# Side-chain changes in a minibinder against TabA

The target was the biofilm protein TabA from Martelella, possibly a single domain of it.

Target sequence: MITGHLDCLQRAGNEFPDAVFSVLDALAVMDFHDIEDGEIALAGHGLTARLFSLQTHPREAGKAESHLENIDIHLVVSGAEKIVQAPLTDAVDATRQGQHENDNLFYDLPAEPVTAVTLKPGDFAVLFPWDLHAPGCSVPGEDSVRKVVVKLPLASLKAG

Starting minibinder: GIYSVAVRVRLRPGEDMMDRAERHAPLVRAAHEEYLRREGDDSPPRFFVAAQPRDGDVVFRASVIKADRALLERLAAILRS

Folding the sequences together gives this model.
């Protein structure tokens, strides 16, 4: 998992994979005030972003997921959320509840998650296929979040 | 600062929104590079090109770091092309 803020992105140098940095840099130039919720074609990347709003939920009501072939890039535009993350170890993967054709694996939320990250406007989280994650968890004083999610093929990291 | 233009268009018969936006991206990049060069700015171009469906039309957008009115007019012309 990679976490950070768009204001610090230009200081990262070569610490991020090029494909991840390129998407984050494009998102940093977006003006979301004039963009409607829905799917957005990201030209020059061959990707689609999803911009949406949701009501956050207590962590106990959250469901955990991972992806087989895609990296999730999450960016908070307004409001706030927590993302709960744990490594997708063999022991955790053995508890898998289901799988979707759309690259989604589903799990119960681990009783003792290793990491909980709070995302506020401009904060991002990059979640690899080995990052079990439960997004949309509530932050004290906040009940909603507007966010961008980009699915980046893991194979694009090796296309260089 | 961030500077943006948006153009709402009806796609031509047989035209694909994604293909058109992907054609715009290198043109936007080139226009922004030319602007930076003329201003004596060695910064790499930082830009964003997007498309969204809107009530049977498409809204094409371009955003750039640093611009003048002439550049924004050129970006709008690219999005209309």
């Amino acid at each position: 998992m990679i976490t950070g803020h768009l204001d610090c992105l230009q200081r990262a140098g070569n610490e991020f994979p090029d494909a991840v940095f390129s998407v984050l840099d494009a998102l940093a130039v977006m003006d979301f005030h004039d963009i409607e919720d829905g799917e957005i074609a990201l030209a020059g990347h061959g990707l689609t972003a999803r911009l949406f709003s949701l009501q956050t939920h207590p962590r106990e009501a959250g469901k955990a997921e991972s992806h087989l072939e895609n990296i999730d890039i999450h960016l908070v535009v307004s409001g706030a959320e927590k993302i709960v993350q744990a490594p997708l170890t063999d022991a955790v993967d053995a508890t898998r509840q289901g799988q979707h054709e759309n690259d989604n694996l589903f799990y119960d939320l681990p009783a003792e998650p290793v990491t909980a990250v709070t995302l506020k406007p401009g904060d991002f989280a990059v979640l690899f296929p080995w990052d079990l994650h439960a997004p949309g968890c509530s932050v004290p004083g906040e009940d909603s979040v507007r966010k961008v999610v980009v699915k980046l093929p893991l194979a694009s990291l090796k296309a260089g | 600062g961030i500077y943006s233009v948006a153009v709402r268009v009806r796609l031509r018969p047989g035209e694909d929104m994604m293909d058109r936006a992907e054609r715009h991206a290198p043109l936007v990049r080139a226009a922004h590079e030319e602007y930076l060069r003329r201003e004596g700015d060695d910064s790499p171009p930082r830009f964003f090109v997007a498309a969204q469906p809107r009530d049977g039309d498409v809204v094409f957008r371009a955003s750039v770091i640093k611009a003048d009115r002439a550049l924004l007019e050129r970006l709008a012309a690219i999005l209309r092309s």

All structures here are computer models, and the binding outcomes are predictions drawn from them rather than measurements.

## 1. Position 26

Mutating Pro26 to Arg, in the binder's first helix, had a neutral predicted effect. Neither residue made lasting contact with the target, so the new charge had no evident partner there. The starting design remained the parent, the design to be mutated next.

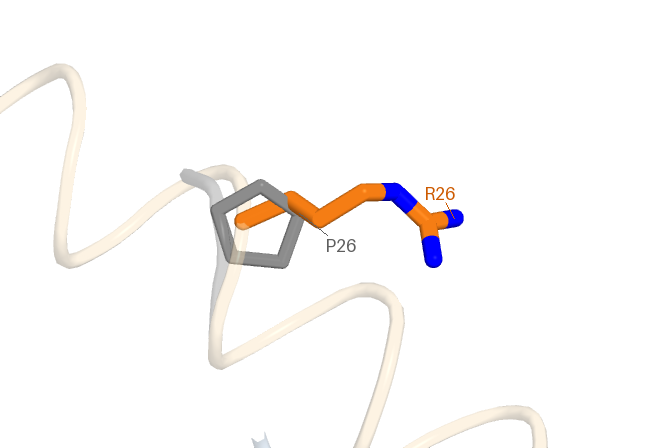
Pro26 to Arg, with no target residue near enough to draw; close-ups show the old side chain in gray, the new in orange and target residues in blue. Each close-up shows one of several predicted models, with close polar atoms joined by dashes; the description keeps to bonds found in a majority of the models.

## 2. Position 2

For Ile2 to Met, in the binder's first strand, the predicted effect was neutral. Isoleucine packed against target Val29, and the longer methionine also reached target Met30 and Asp31. Touching more residues brought no clear advantage, and Ile2 stayed.

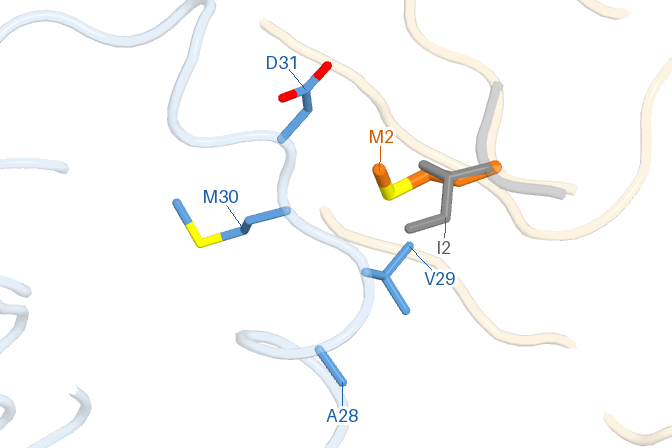
Ile2 to Met beside target Val29, Met30 and Asp31.

## 3. Positions 46 and 52

Together, Arg46 to Tyr and Gln52 to Lys, both in the binder's second strand, had a strongly negative predicted effect. In the parent, Arg46 formed a salt bridge with target Asp25 and lay against target Gln10, while Gln52 hydrogen-bonded to the backbone of target Glu36. The variant could not be placed reliably on the target, leaving its contacts unknown and the blame unassigned. It was discarded.

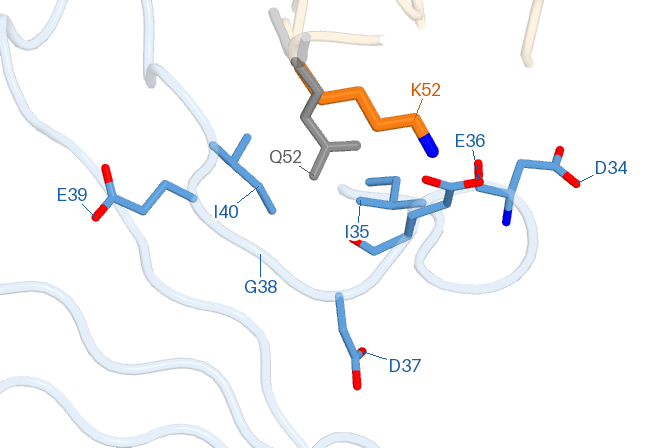
Gln52 to Lys, with the variant overlaid on the parent's pose, near target Ile35, Glu36 and Glu39.

## 4. Position 52

The predicted effect of Gln52 to Asn was negative. The hydrogen bond to the target's Glu36 backbone disappeared, and asparagine only grazed target Ile35, Glu36 and Glu39. It carries the same amide on a shorter stem, so reach was probably what it lacked. Gln52 was retained.

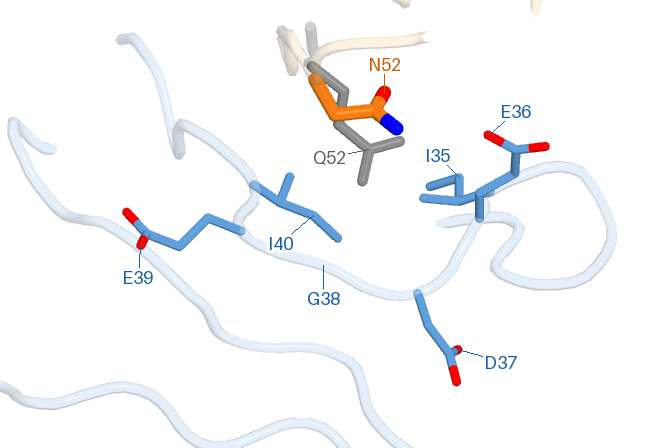
Gln52 to Asn near target Ile35, Glu36 and Glu39.

## 5. Position 48

Phe48 to Leu, in the second strand, produced a strongly positive predicted effect. Phenylalanine had packed against target Ala26, Val29, Met30 and Leu42. Leucine kept all but Val29, which binder Arg46 now touched, and binder Glu22 lost its hydrogen bond to target Gly46. A smaller, more flexible side chain may have suited this hydrophobic patch better than the rigid ring. This variant became the parent.

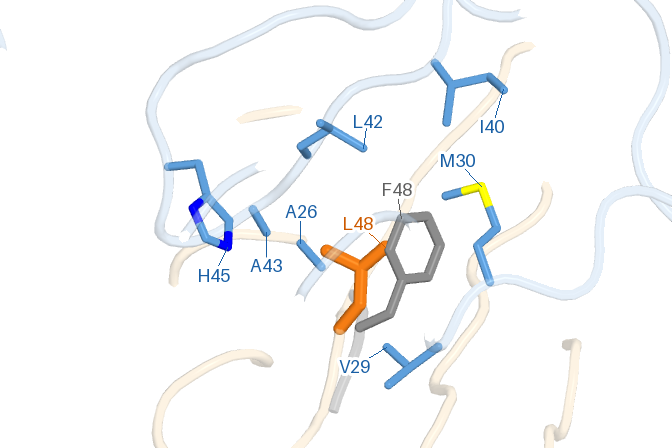
Phe48 to Leu among target Ala26, Val29, Met30 and Leu42.

## 6. Position 46

With Arg46 to Ile, the predicted effect was strongly negative. Isoleucine rested on target Asp25 and Val29 but gave up the salt bridge and the contact with target Gln10. Binder Ile65 also lost touch with target Val29. Nonpolar packing was apparently a poor substitute for pairing with the aspartate's charge, and Arg46 stayed.

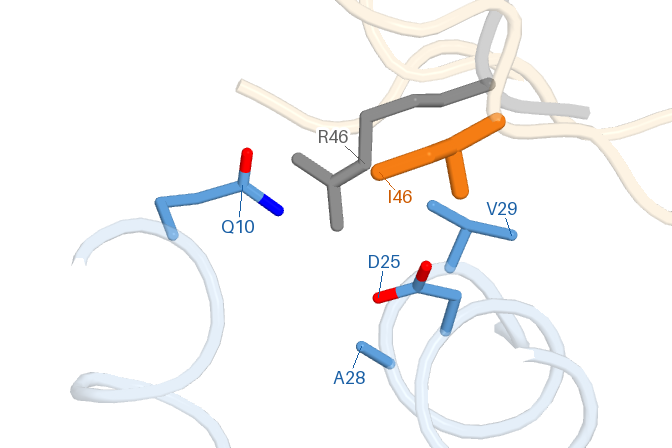
Arg46 to Ile near target Gln10, Asp25 and Val29.

## 7. Position 51

A strongly negative predicted effect followed from Ala51 to Lys. This second-strand residue kept its backbone hydrogen bond with target Ala41 and added packing there, while binder Arg46 lost contact with target Val29. These changes did little to explain the penalty, although a long, charged side chain may have been awkward where the two strands paired. The mutation was dropped.

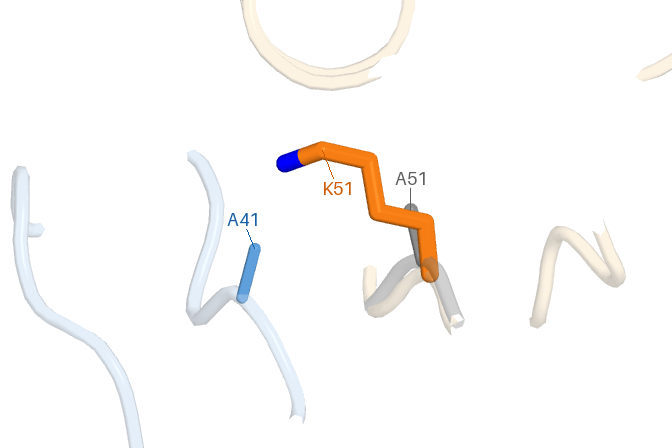
Ala51 to Lys beside target Ala41.

## 8. Positions 46 and 53

Combining Arg46 to Lys with Pro53 to Asn gave a neutral predicted effect. Lysine preserved the salt bridge to target Asp25 without arginine's packing on target Gln10 and Val29. Farther along the strand, proline had only brushed target Glu39, and asparagine made no steady contact. Set beside the isoleucine variant, this suggested that charge was the main contribution of position 46. The parent was unchanged.

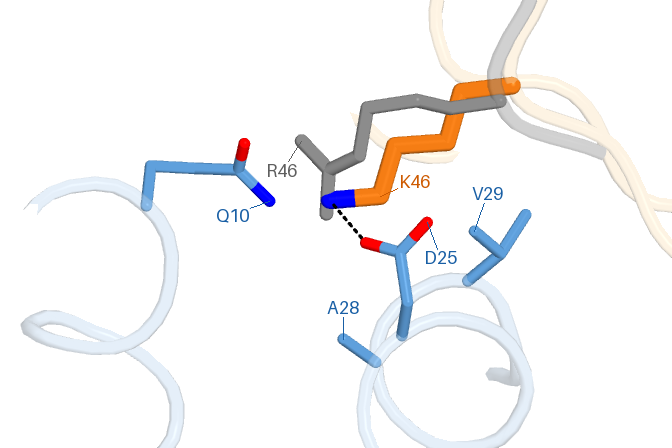
Arg46 to Lys near target Gln10, Asp25 and Val29.

## 9. Positions 53 and 63

Pro53 to Gly and Ser63 to Gly were jointly neutral in predicted effect. Gly53 made no stable contact. In the binder's third strand, Ser63 had packed on target Val29 and hydrogen-bonded to its backbone, whereas glycine hardly touched it. Binder Arg54 also lost its salt bridge to target Glu36, hinting that both polar links were dispensable. Neither glycine was kept.

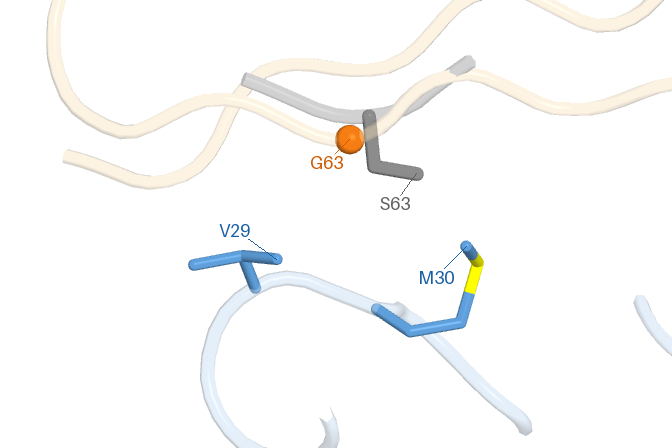
Ser63 to Gly beside target Val29 and Met30.

## 10. Positions 22 and 48

The predicted effect was positive for Glu22 to Asp with Leu48 to Gln. In the first helix, Asp22 kept glutamate's hydrogen bond to the target's Gly44 backbone but no longer packed on target Ala43. Gln48 retained packing on target Ala26 and Met30, lost it on Leu42, and added hydrogen bonds to target His45 and the Ala43 backbone.

Glutamine may have suited a patch with a polar rim, its methylene groups covering the nonpolar part while its amide reached the edge. Neither mutation was tested alone, however, so the credit belonged to the pair. Both passed into the new parent.

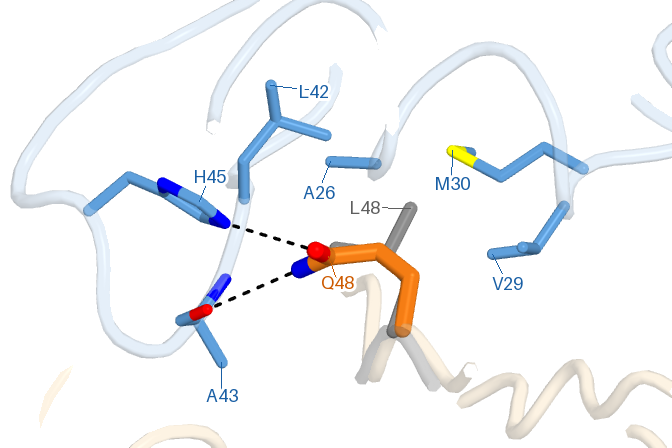
Leu48 to Gln among target Ala26, Met30, Ala43 and His45.

## 11. Positions 54 and 65

Arg54 to Met with Ile65 to Trp had no appreciable predicted effect. In the second strand, methionine replaced the salt bridge to target Glu36 with simple packing. In the third, tryptophan lost isoleucine's contact with target Val29. Neither original interaction seemed essential, though new packing by binder Gln48 and Ser63 may have compensated. The parent stood.

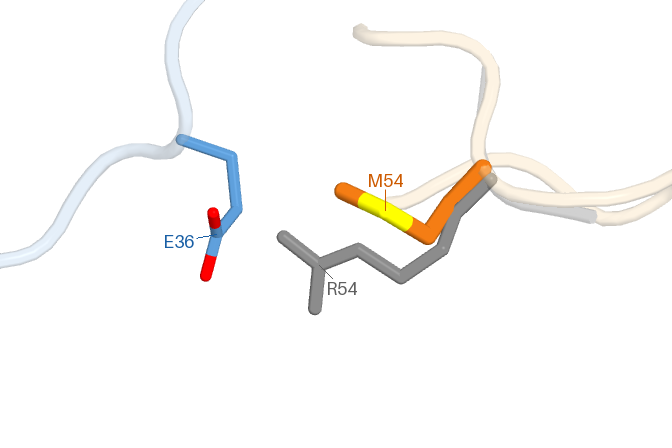
Arg54 to Met beside target Glu36.

## 12. Positions 49 and 54

When Val49 to Phe accompanied Arg54 to Val, the predicted effect was strongly negative. Like valine, Phe49 packed on target Ala43 and shared a backbone hydrogen bond with it. Val54 scarcely reached target Glu36, and binder Asp22 lost its bond to target Gly44. Since earlier variants had tolerated losing the Glu36 salt bridge, crowding by the ring was a plausible but unproven cause. Both mutations were discarded.

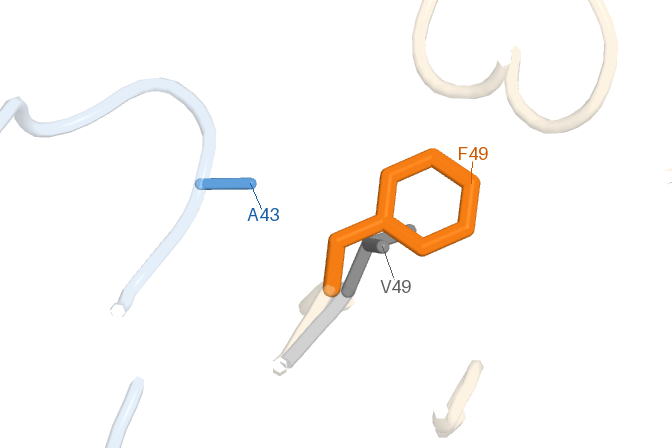
Val49 to Phe beside target Ala43.

## 13. Position 50

Ala50 to Lys, in the second strand, was strongly negative in its predicted effect. Alanine had lightly touched target Met30, Ile40 and Ala41, while lysine pressed against target Met30, Ile35 and Ile40. These nonpolar side chains could not balance its charge, so the added contact probably carried a cost in crowding or lost hydration. Ala50 stayed.

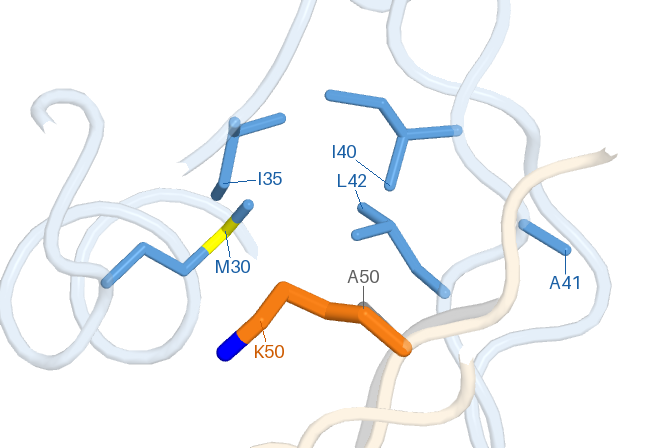
Ala50 to Lys among target Met30, Ile35 and Ile40.

## 14. Positions 49 and 54

Pairing Val49 to Ala with Arg54 to Glu left the predicted effect neutral. Alanine kept the backbone hydrogen bond with target Ala43, and binder Ala25 took over the packing against it. Glu54 made only glancing contact with target Glu36. Tolerance of this charge reversal again suggested that the salt bridge mattered little. The parent was retained.

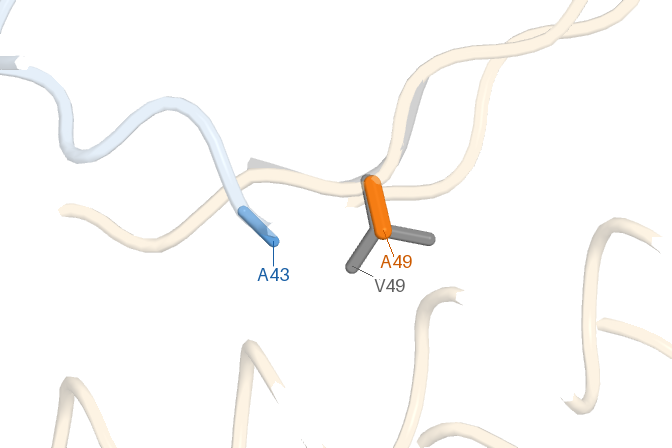
Val49 to Ala beside target Ala43.

## 15. Positions 18 and 22

For Met18 to Val plus Asp22 to Asn, both in the first helix, the predicted effect was negligible. The shorter valine lost most of methionine's contact with target Ala41. Asparagine preserved the hydrogen bond to the target's Gly44 backbone, which evidently needed no negative charge. Neither mutation was adopted.

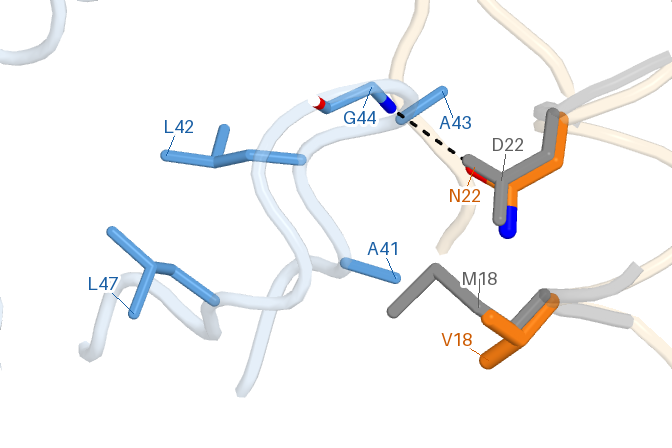
Met18 to Val and Asp22 to Asn near target Ala41, Ala43 and Gly44.

## 16. Positions 46 and 52

Arg46 to Glu and Gln52 to Ile together had a negative predicted effect. Glutamate hydrogen-bonded to target Gln10 but could not form the salt bridge with target Asp25. Isoleucine packed on target Ile40 and lost glutamine's bond to the target's Glu36 backbone. Both losses echoed earlier single mutations, though their shares here could not be separated. The variant was set aside.

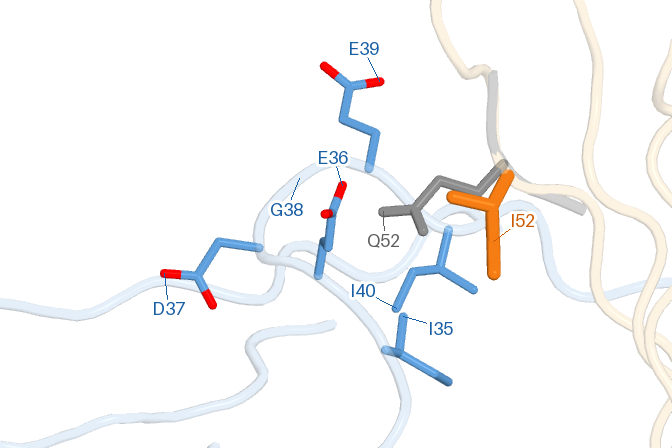
Gln52 to Ile near target Glu36 and Ile40.

## 17. Position 53

The predicted effect of Pro53 to Leu was neutral. Proline's faint contact with target Glu39 vanished, and leucine found no lasting replacement. As the asparagine and glycine variants had suggested, this position appeared to contribute little. Pro53 stayed.

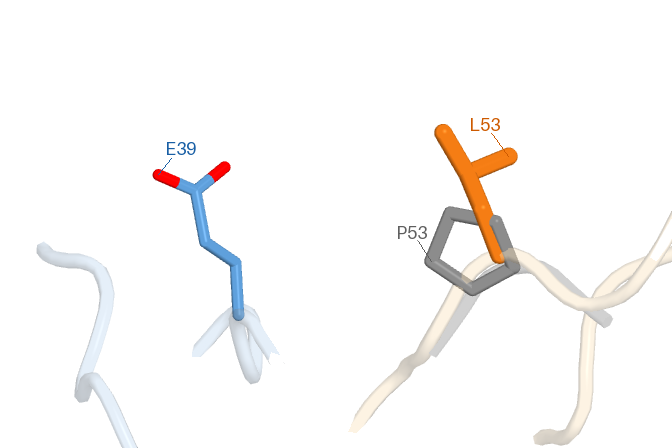
Pro53 to Leu near target Glu39.

## The best design and what TabA favors

The best design was variant 10, which differed from the start by Glu22 to Asp and Phe48 to Gln. Its interface was modeled with confidence, and its predicted binding was much better than that of the starting design.

Final minibinder: GIYSVAVRVRLRPGEDMMDRADRHAPLVRAAHEEYLRREGDDSPPRFQVAAQPRDGDVVFRASVIKADRALLERLAAILRS

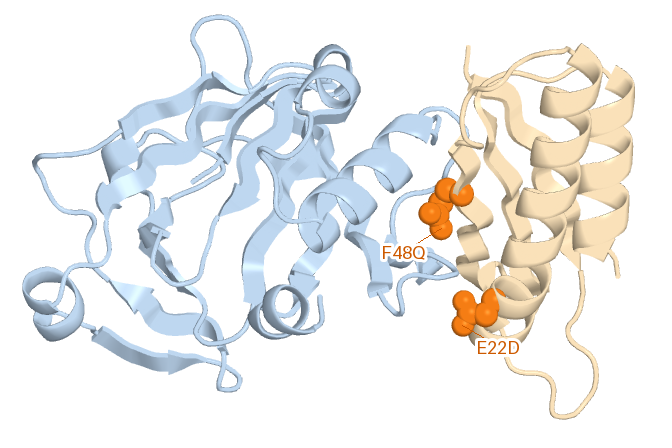
The final complex, with the target in pale blue, the binder in pale orange and the side chains that differ from the start as orange spheres.

The binder's second strand carried the interface, pairing through the backbones of residues 49 and 51 with target Ala43 and Ala41. The predictions favored small side chains along this stretch: valine or alanine at 49, and alanine at 50 and 51. At 48 they favored leucine over phenylalanine against target Ala26 and Met30. Glutamine, which also reached target Ala43 and His45, did better still in company with Asp22.

On either side, the models favored arginine or lysine at binder position 46 to pair with target Asp25, and glutamine at 52 to reach the target's Glu36 backbone. Glutamate, aspartate and asparagine at 22 all bonded to target Gly44. Binder positions 2, 18, 26, 53, 54, 63 and 65 accepted substitutions with little predicted change, though several were tested only in pairs.

The predictions argued against removing the positive charge at 46, shortening Gln52, placing lysine at 50 or 51 and, less certainly, putting an aromatic ring at 49.